User: The target is the thiosulfate sulfurtransferase PspE from Exiguobacterium.

Target sequence: MKASALKRQMDFEVPVNIVDVRERDEFQEAHIAGAKNYPLSELADWIDTLDPEQEYIVLCRSGARSTQATWQMEAKGYKVVNIEDGLMSWPGEVVKGGNEQ

Starting nanobody, numbered sequentially along the chain: EVQLLESGGGEVQPGGSLRLSCAASGFTISDYAMSWYRQAPGKQREWVSTINTAGETLYAESVKGRFTISRDNAKNTLYLQMSSLRAEDTAVYYCATRDRRRRRRRPGKPPDYWGQGTLVTVKP

Predicted structure:
């Protein structure tokens, strides 16, 4: 899925579960509103904590880290959609700060 | 006060069709993005389709090409035309909308108002 498709779903008020696998400082500087930060570097700490019945939309800056995260999450049985073109291609606004604003 | 009342559910054979209705009161349906959701037994509620205030529509991939969302503003009623029904479409279907009085939108949050639901059963 492309970032523009995610933007369209959010503009239609579709509930989404966004997993941002960038590092914390990247996330704090700018992220999609409502996204939660789960750094790829800490994947072993969080991958078993997710709700297996939910679908997750996974992104990073360019799509490279999120592609790796997607493979590992799918191997655990999660339903995952990767944002192939990353936050670099995000057409919407971003917010600052930590998780759950 | 906002009220949403779904109807039109029932039993249908695979490949069959149903039209669901959602009668709205307490607000003007054309001023809100209106959605259909469904919940299969033992599963979480999932989004099906939305029609926005401009009349543009969006569908979940699982129903695209088979379901059509529409509204009749004169009757203040939302519709879901379902065709080519499959066993996996068996669920309670809900209409829903978000309270637009909130100053800040929170992407990923579920709708604020829900109907009671109408059961659709697709028989084997």
């Amino acid at each position: 899925m492309k970032a523009s498709a995610l933007k369209r779903q959010m503009d239609f008020e579709v509930p989404v579960n966004i997993v941002d696998v960038r590092e914390r400082d990247e996330f704090q500087e700018a992220h999609i509103a409502g996204a939660k930060n789960y750094p790829l570097s800490e994947l072993a700490d969080w991958i078993d904590t997710l709700d297996p019945e939910q679908e997750y939309i996974v992104l990073c800056r360019s799509g490279a880290r999120s592609t790796q995260a997607t493979w590992q999450m799918e191997a655990k049985g999660y339903k995952v959609v990767n944002i192939e073109d990353g936050l670099m291609s995000w057409p919407g606004e971003v917010v600052k700060g930590g998780n759950e604003q | 006060e906002v009220q949403l009342l779904e109807s039109g559910g029932g039993e249908v054979q695979p490949g069959g069709s149903l039209r669901l209705s959602c009668a709205a009161s307490g607000f003007t349906i054309s001023d809100y993005a209106m959605s259909w959701y469904r919940q299969a037994p033992g599963k979480q509620r999932e989004w099906v389709s939305t029609i926005n205030t401009a009349g543009e529509t969006l569908y979940a991939e699982s129903v695209k090409g088979r379901f059509t969302i529409s509204r009749d503003n004169a009757k203040n009623t939302l519709y879901l035309q379902m065709s080519s029904l499959r066993a996996e479409d068996t669920a309670v279907y809900y209409c829903a909308t978000r309270d637009r009085r909130r100053r800040r939108r929170r992407p990923g949050k579920p709708p604020d108002y829900w109907g009671q639901g109408t059961l659709v059963t697709v028989k084997p």

Model: All structures and effects on binding described here are computed predictions, not laboratory measurements.

User: What does L58Y + R105L + P107R do to the starting binder?

Model: This step is predicted to destabilize the complex greatly, so the starting design stays. Originally, Leu58 in the binder's CDR2 loop rests against target Arg8, Gln9 and Phe12. In CDR3, Pro107 touches target Ala33, while Arg105 has no lasting contact. The variant cannot be placed reliably on the target. Tyrosine may be too bulky, or the loop may need proline's rigidity, but the effects cannot be separated.

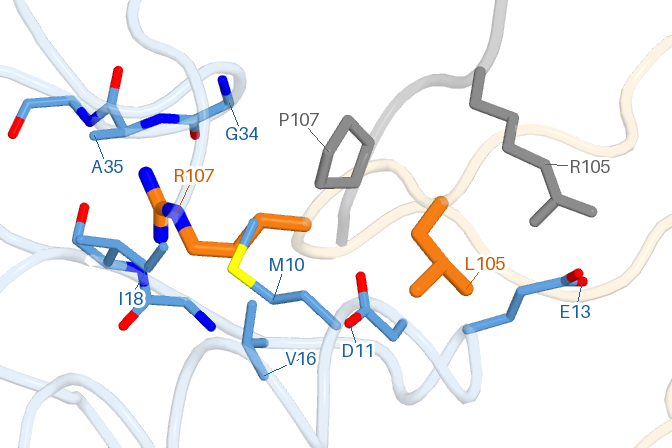
P107R and R105L overlaid on the earlier pose, with old side chains gray, new ones orange and target residues, including Met10, Val16 and Gly34, blue. Throughout, dashed lines are the polar contacts of just the one model drawn; the text follows the consensus of the predictions, so the two can differ.

User: What about A54D?

Model: It is predicted to stabilize the complex and gives the best design so far. Neither alanine nor aspartate at this CDR2 position keeps a contact with the target. Nearby, binder Thr50 gains a hydrogen bond to the backbone of target Phe12, so the benefit may be indirect, perhaps through the shape of the loop.

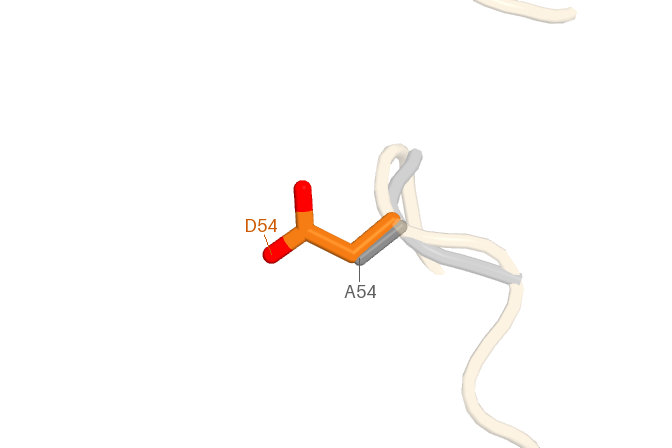
A54D, with no target residue close enough to be drawn.

User: With Asp54 in place, how does A33R + T57Y + R98Y fare?

Model: The combination is predicted to destabilize the complex and is dropped. Beforehand, binder Ala33 in CDR1 and Arg98 in CDR3 both lie against target Glu13, with Arg98 forming a salt bridge, while binder Thr57 grazes target Arg8 and Phe12. No dependable arrangement emerges afterward. Tyrosine cannot supply the charge of Arg98, and the two enlarged side chains could crowd the site.

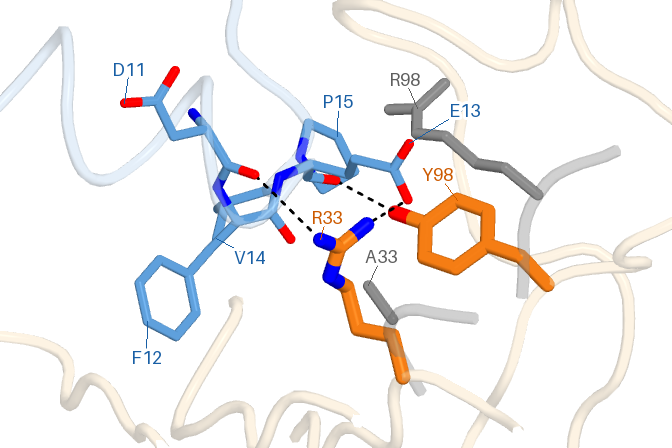
A33R and R98Y beside target residues Asp11 through Pro15.

User: And A33N on its own?

Model: This mutation is predicted to stabilize the complex, and it joins Asp54 in the best design so far. Binder Asn33 keeps alanine's contact with target Glu13 and adds a hydrogen bond to it. An amide is a suitable donor for glutamate, which may explain the gain even though binder Thr50 loses its hydrogen bond to target Phe12.

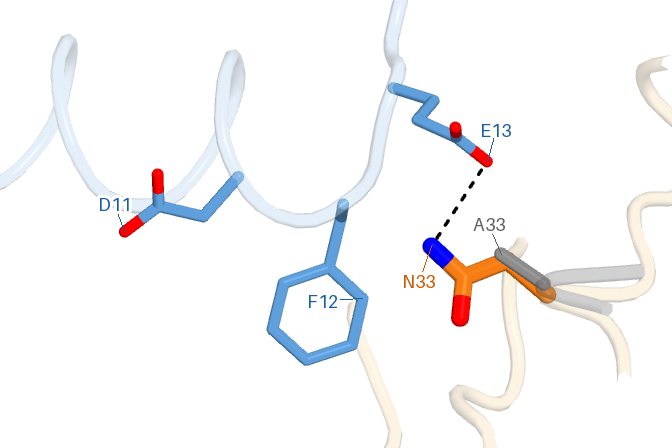
A33N with target Asp11, Phe12 and Glu13.

User: What happens with N52M + R104N + R105K?

Model: A large destabilization is predicted, and none of these is kept. Binder Asn52 in CDR2 had been sitting against target Phe12, whereas the two CDR3 arginines had no persistent partners. The variant has no reliable placement. Suspicion falls on the longer methionine because that position touches the target, though the CDR3 mutations could also alter their loop.

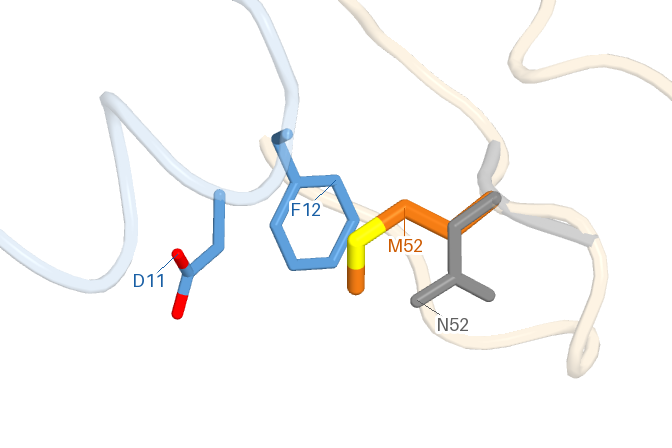
N52M superimposed on the earlier pose, near target Asp11 and Phe12.

User: What is the effect of L58A?

Model: It is predicted to destabilize the complex severely, so leucine stays. Binder Leu58 spans Arg8, Gln9 and Phe12 on a target helix, but alanine reaches only Phe12. Because this is a single mutation, it points clearly to the value of leucine, whose branched side chain probably covers helix surface that a methyl group leaves exposed.

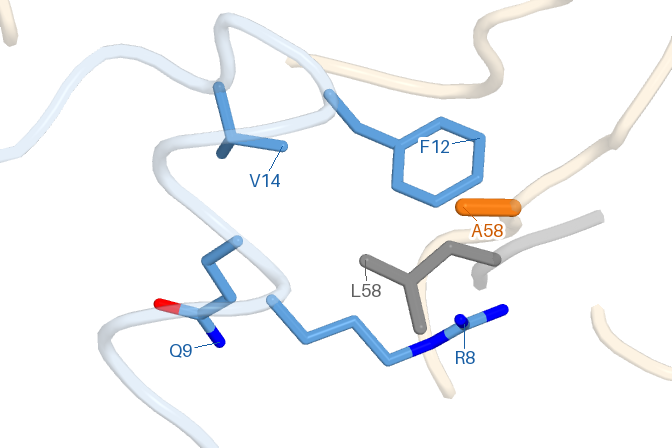
L58A with target Arg8, Gln9, Phe12 and Val14.

User: How does P110L compare with the best design so far?

Model: Predicted stability is about the same, and Pro110 is retained. This CDR3 proline only brushes target Pro15, while leucine settles against it more fully. The added nonpolar contact brings no evident benefit, perhaps because giving up proline also loosens the loop.

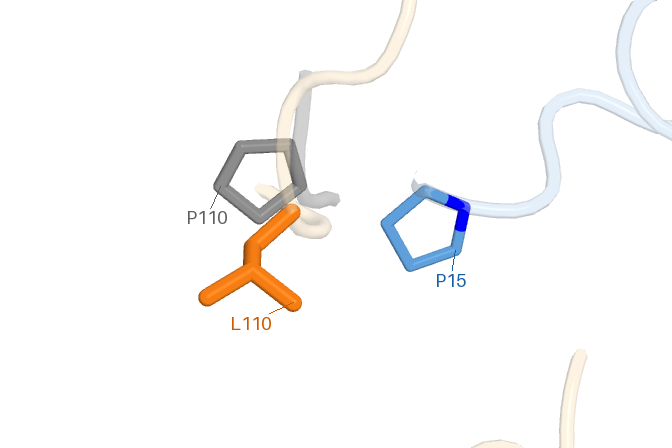
P110L next to target Pro15.

User: And R98H?

Model: This is predicted to leave stability essentially unchanged, so Arg98 remains. In this design, binder Arg98 leans on target Glu13 without the salt bridge seen earlier, and histidine makes the same contact. Another fairly large polar side chain seems able to fill the role here.

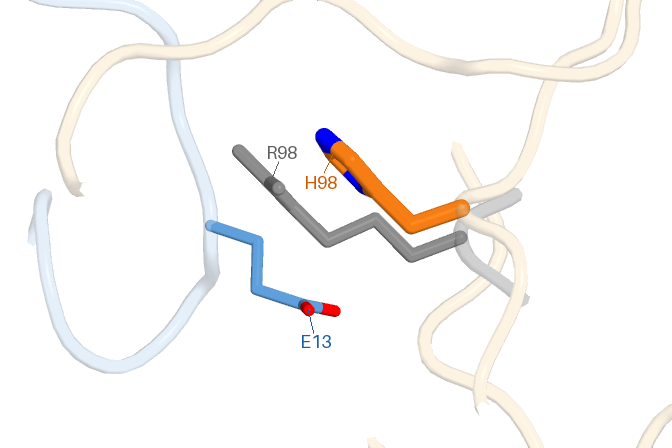
R98H beside target Glu13.

User: What does I29F + N33L + R105Y do?

Model: Together they are predicted to stabilize the complex, and all three enter the best design so far. Binder position 29 in CDR1 has no steady contact before or after. Leu33 gives up asparagine's hydrogen bond but now touches target Phe12 as well as Glu13, putting a nonpolar side chain by the aromatic ring.

Binder Tyr105, unlike the arginine, lies against target Met10, Glu13 and Val14 and hydrogen bonds to the Val14 backbone. Binder Arg98 also gains a hydrogen bond to the target's Glu13 backbone, and Pro107 shifts from target Ala33 to Gly34. Broader packing is a plausible explanation, but no single mutation can take the credit.

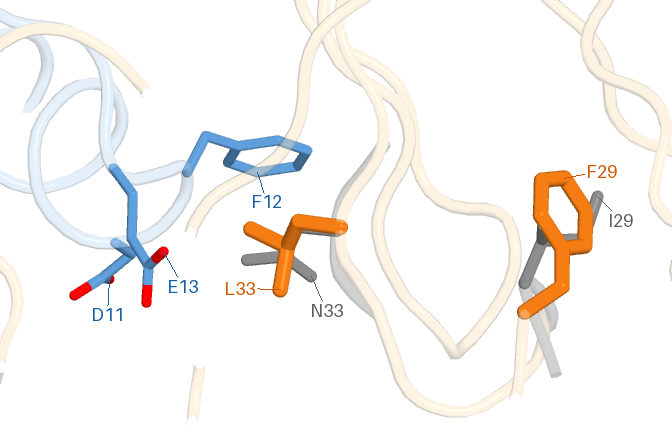
N33L and I29F, with target Asp11, Phe12 and Glu13.

User: From there, what about L33P + Y105H + G108L?

Model: This step is predicted to destabilize the complex greatly and is set aside. Binder Pro33 loses leucine's contacts with target Phe12 and Glu13, and His105 keeps none of tyrosine's. Binder Gly108 had formed a backbone-to-backbone hydrogen bond with target Val16; leucine replaces that with packing against Val16 and Gly34. Binder Gln44 gains a hydrogen bond to the backbone of target Glu53, evidently too little to compensate. Adding proline and removing glycine both restrict the backbone, which may distort the loops.

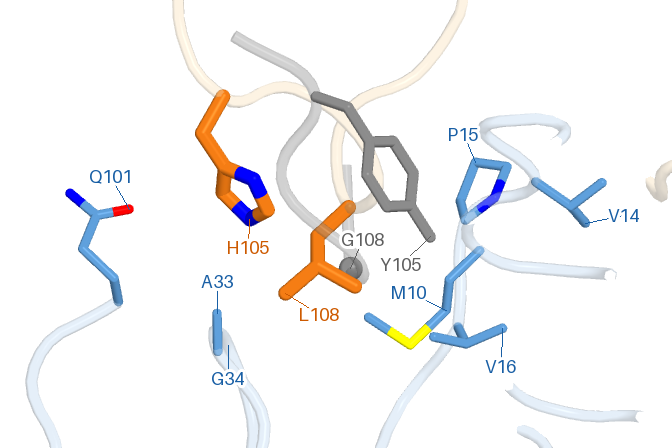
G108L and Y105H among target residues including Met10, Val14, Val16 and Gly34.

User: How does L58W fare?

Model: Tryptophan is predicted to destabilize the complex sharply, so Leu58 stays. Where leucine fits against target Arg8, Gln9 and Phe12, the variant yields no trustworthy bound structure. Taken with L58A, this suggests a site with a narrow size preference, which alanine underfills and tryptophan overfills.

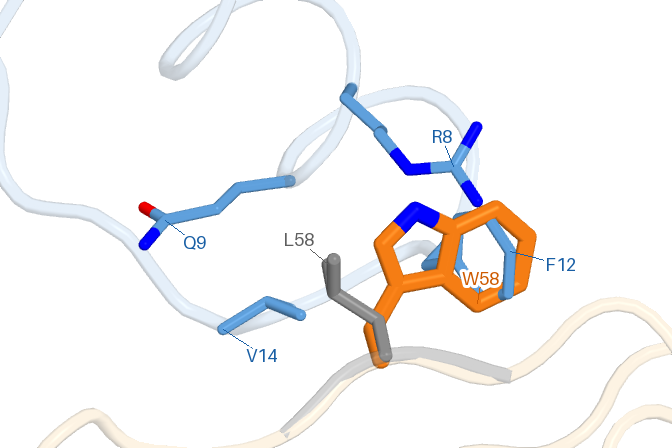
L58W overlaid on the earlier pose, with target Arg8, Gln9, Phe12 and Val14.

User: What comes of L33H + R98H + Y105R?

Model: The prediction is a destabilized complex, leaving the best design so far unchanged. Binder His33 still touches target Phe12 and Glu13. His98 keeps the packing and backbone hydrogen bond with target Glu13 but lacks the salt bridge that arginine makes in this design. Arg105 loses tyrosine's contacts, and binder Pro107 slips from target Gly34 to Ala33. R98H alone was neutral earlier, so the cost may come from the other mutations or from a salt bridge that now matters.

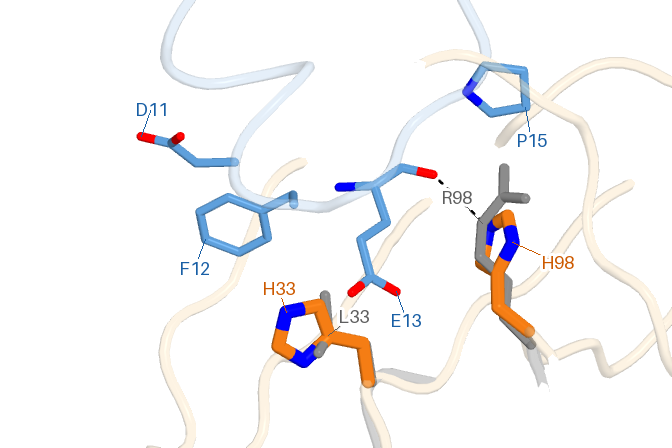
L33H and R98H near target Asp11, Phe12, Glu13 and Pro15.

User: And N52V + R98N + P107V?

Model: These are predicted to destabilize the complex by a wide margin and are not carried forward. Binder Val52 still meets target Phe12. Asn98 offers a hydrogen bond to target Glu13, in place of arginine's packing, salt bridge and backbone hydrogen bond. Val107 keeps proline's contact with target Gly34 but trades Met10 for Val16, and binder Tyr105 stops packing against target Val14. The short, neutral asparagine and a shifted CDR3 could both contribute.

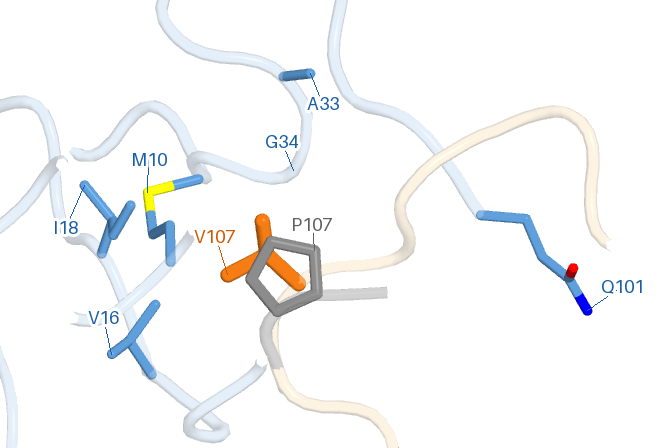
P107V with target residues including Met10, Val16 and Gly34.

User: What does N52F do alone?

Model: It is predicted to destabilize the complex greatly, so Asn52 is kept. Asparagine rests against target Phe12, and although two aromatic rings can pair well, the phenylalanine variant has no convincing placement. Binder residues 33, 50, 56 and 58 already surround that target ring, so there may be no room for another.

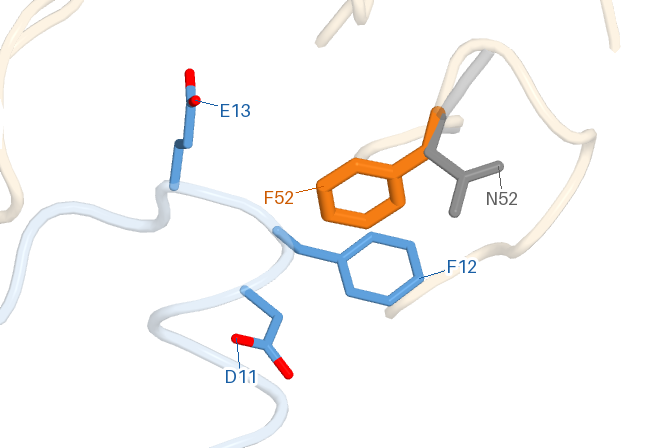
N52F laid onto the earlier pose, beside target Asp11, Phe12 and Glu13.

User: How about T50I?

Model: No appreciable change in stability is predicted, and Thr50 stays. Isoleucine at this CDR2 position preserves the contact with target Phe12 and adds Val14, while binder Trp47 picks up target Gln9. Both side chains branch close to the backbone, which may explain the tolerance, but the extra contacts bring no clear gain.

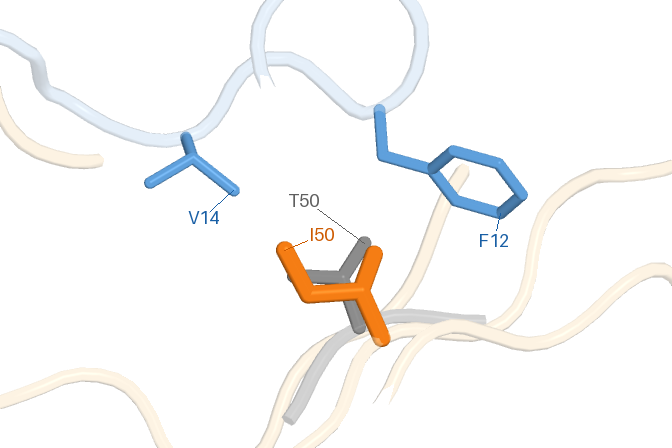
T50I with target Phe12 and Val14.

User: What about Y105H by itself?

Model: The complex is predicted to be about equally stable, and Tyr105 is retained. Histidine loses the packing against target Met10, Glu13 and Val14, along with the hydrogen bond to Val14. Binder Arg98 loses its bond to the target's Glu13 backbone, Thr50 regains one to the target's Phe12 backbone, and Pro107 moves from target Gly34 to Ala33.

These contacts do not readily explain a neutral result. It suggests that tyrosine is dispensable, and that the cost of L33P + Y105H + G108L involves the other two mutations.

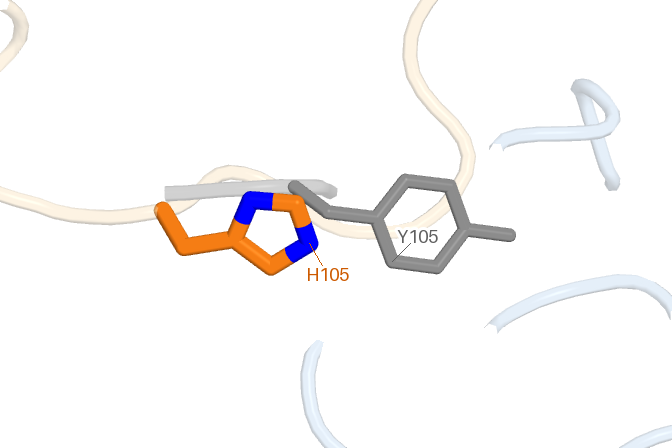
Y105H with the old binder laid onto the new pose and no target residue near enough to be drawn.

User: What is the outcome of L33Y + E56D + P107R?

Model: This step is predicted to destabilize the complex heavily and is dropped. Binder Tyr33 still contacts target Phe12 and Glu13, and the shorter Asp56 in CDR2 still reaches Phe12. Whereas Pro107 sat against target Met10 and Gly34, arginine only skims Ala33 and Gly34. Binder Gln44, Arg98 and Tyr105 also lose packing against target Glu53, Glu13 and Met10, respectively. Such scattered losses suggest a shifted fit, though the responsible mutation is not isolated.

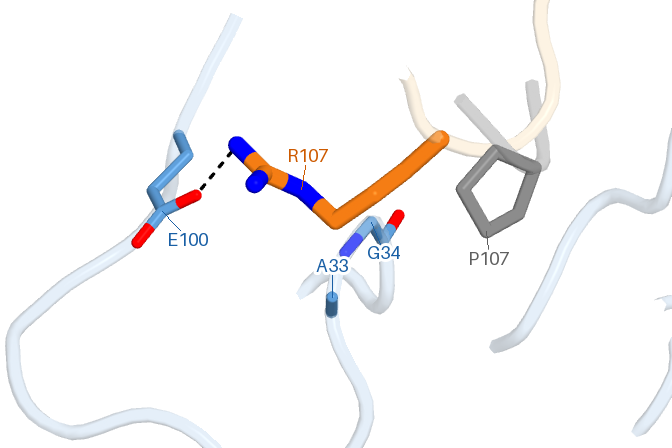
P107R with the old binder laid onto the new pose, near target Ala33, Gly34 and Glu100.

User: Which design ranks best overall?

Model: It is the one carrying I29F + A33L + A54D + R105Y relative to the start. Together these are predicted to stabilize the complex greatly, with moderate confidence in the modelled interface.

Its sequence is: EVQLLESGGGEVQPGGSLRLSCAASGFTFSDYLMSWYRQAPGKQREWVSTINTDGETLYAESVKGRFTISRDNAKNTLYLQMSSLRAEDTAVYYCATRDRRRRRYRPGKPPDYWGQGTLVTVKP

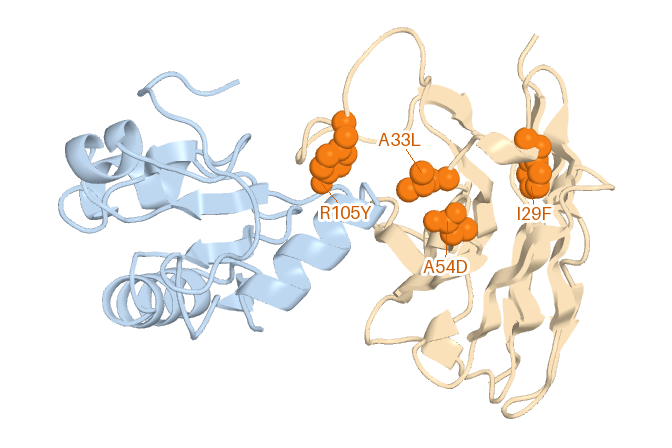
The whole final complex, with the target pale blue, the binder pale orange and side chains that differ from the start as orange spheres.

User: What does this target want from a binder?

Model: The predictions favor a close fit along target Arg8 to Val16, especially around Phe12 and Glu13. Around Phe12, they favor a medium-sized nonpolar leucine at binder position 58 and a compact asparagine at 52, with threonine or isoleucine at 50. Facing target Glu13, asparagine improves on alanine at binder position 33, and leucine there belongs to the best combination. Arginine suits position 98, although histidine is tolerated in one setting. Asp54 is favored without a direct contact.

In CDR3, the favored design keeps Pro107 against target Met10 and Gly34, and Gly108 bonded to the backbone of target Val16, though the evidence for both comes from combined mutations. Binder framework residues Tyr37, Trp47 and Gln44 also meet the target, at Pro15, Val14 and the Glu53 and Gln54 pair, but their preferences are untested.

The predictions argue against much smaller or larger side chains at binder position 58, a bulky ring at 52, and probably proline at 33 or replacements at 107 and 108. Positions 105 and 110 are more forgiving, and extra contacts there do not by themselves improve predicted binding.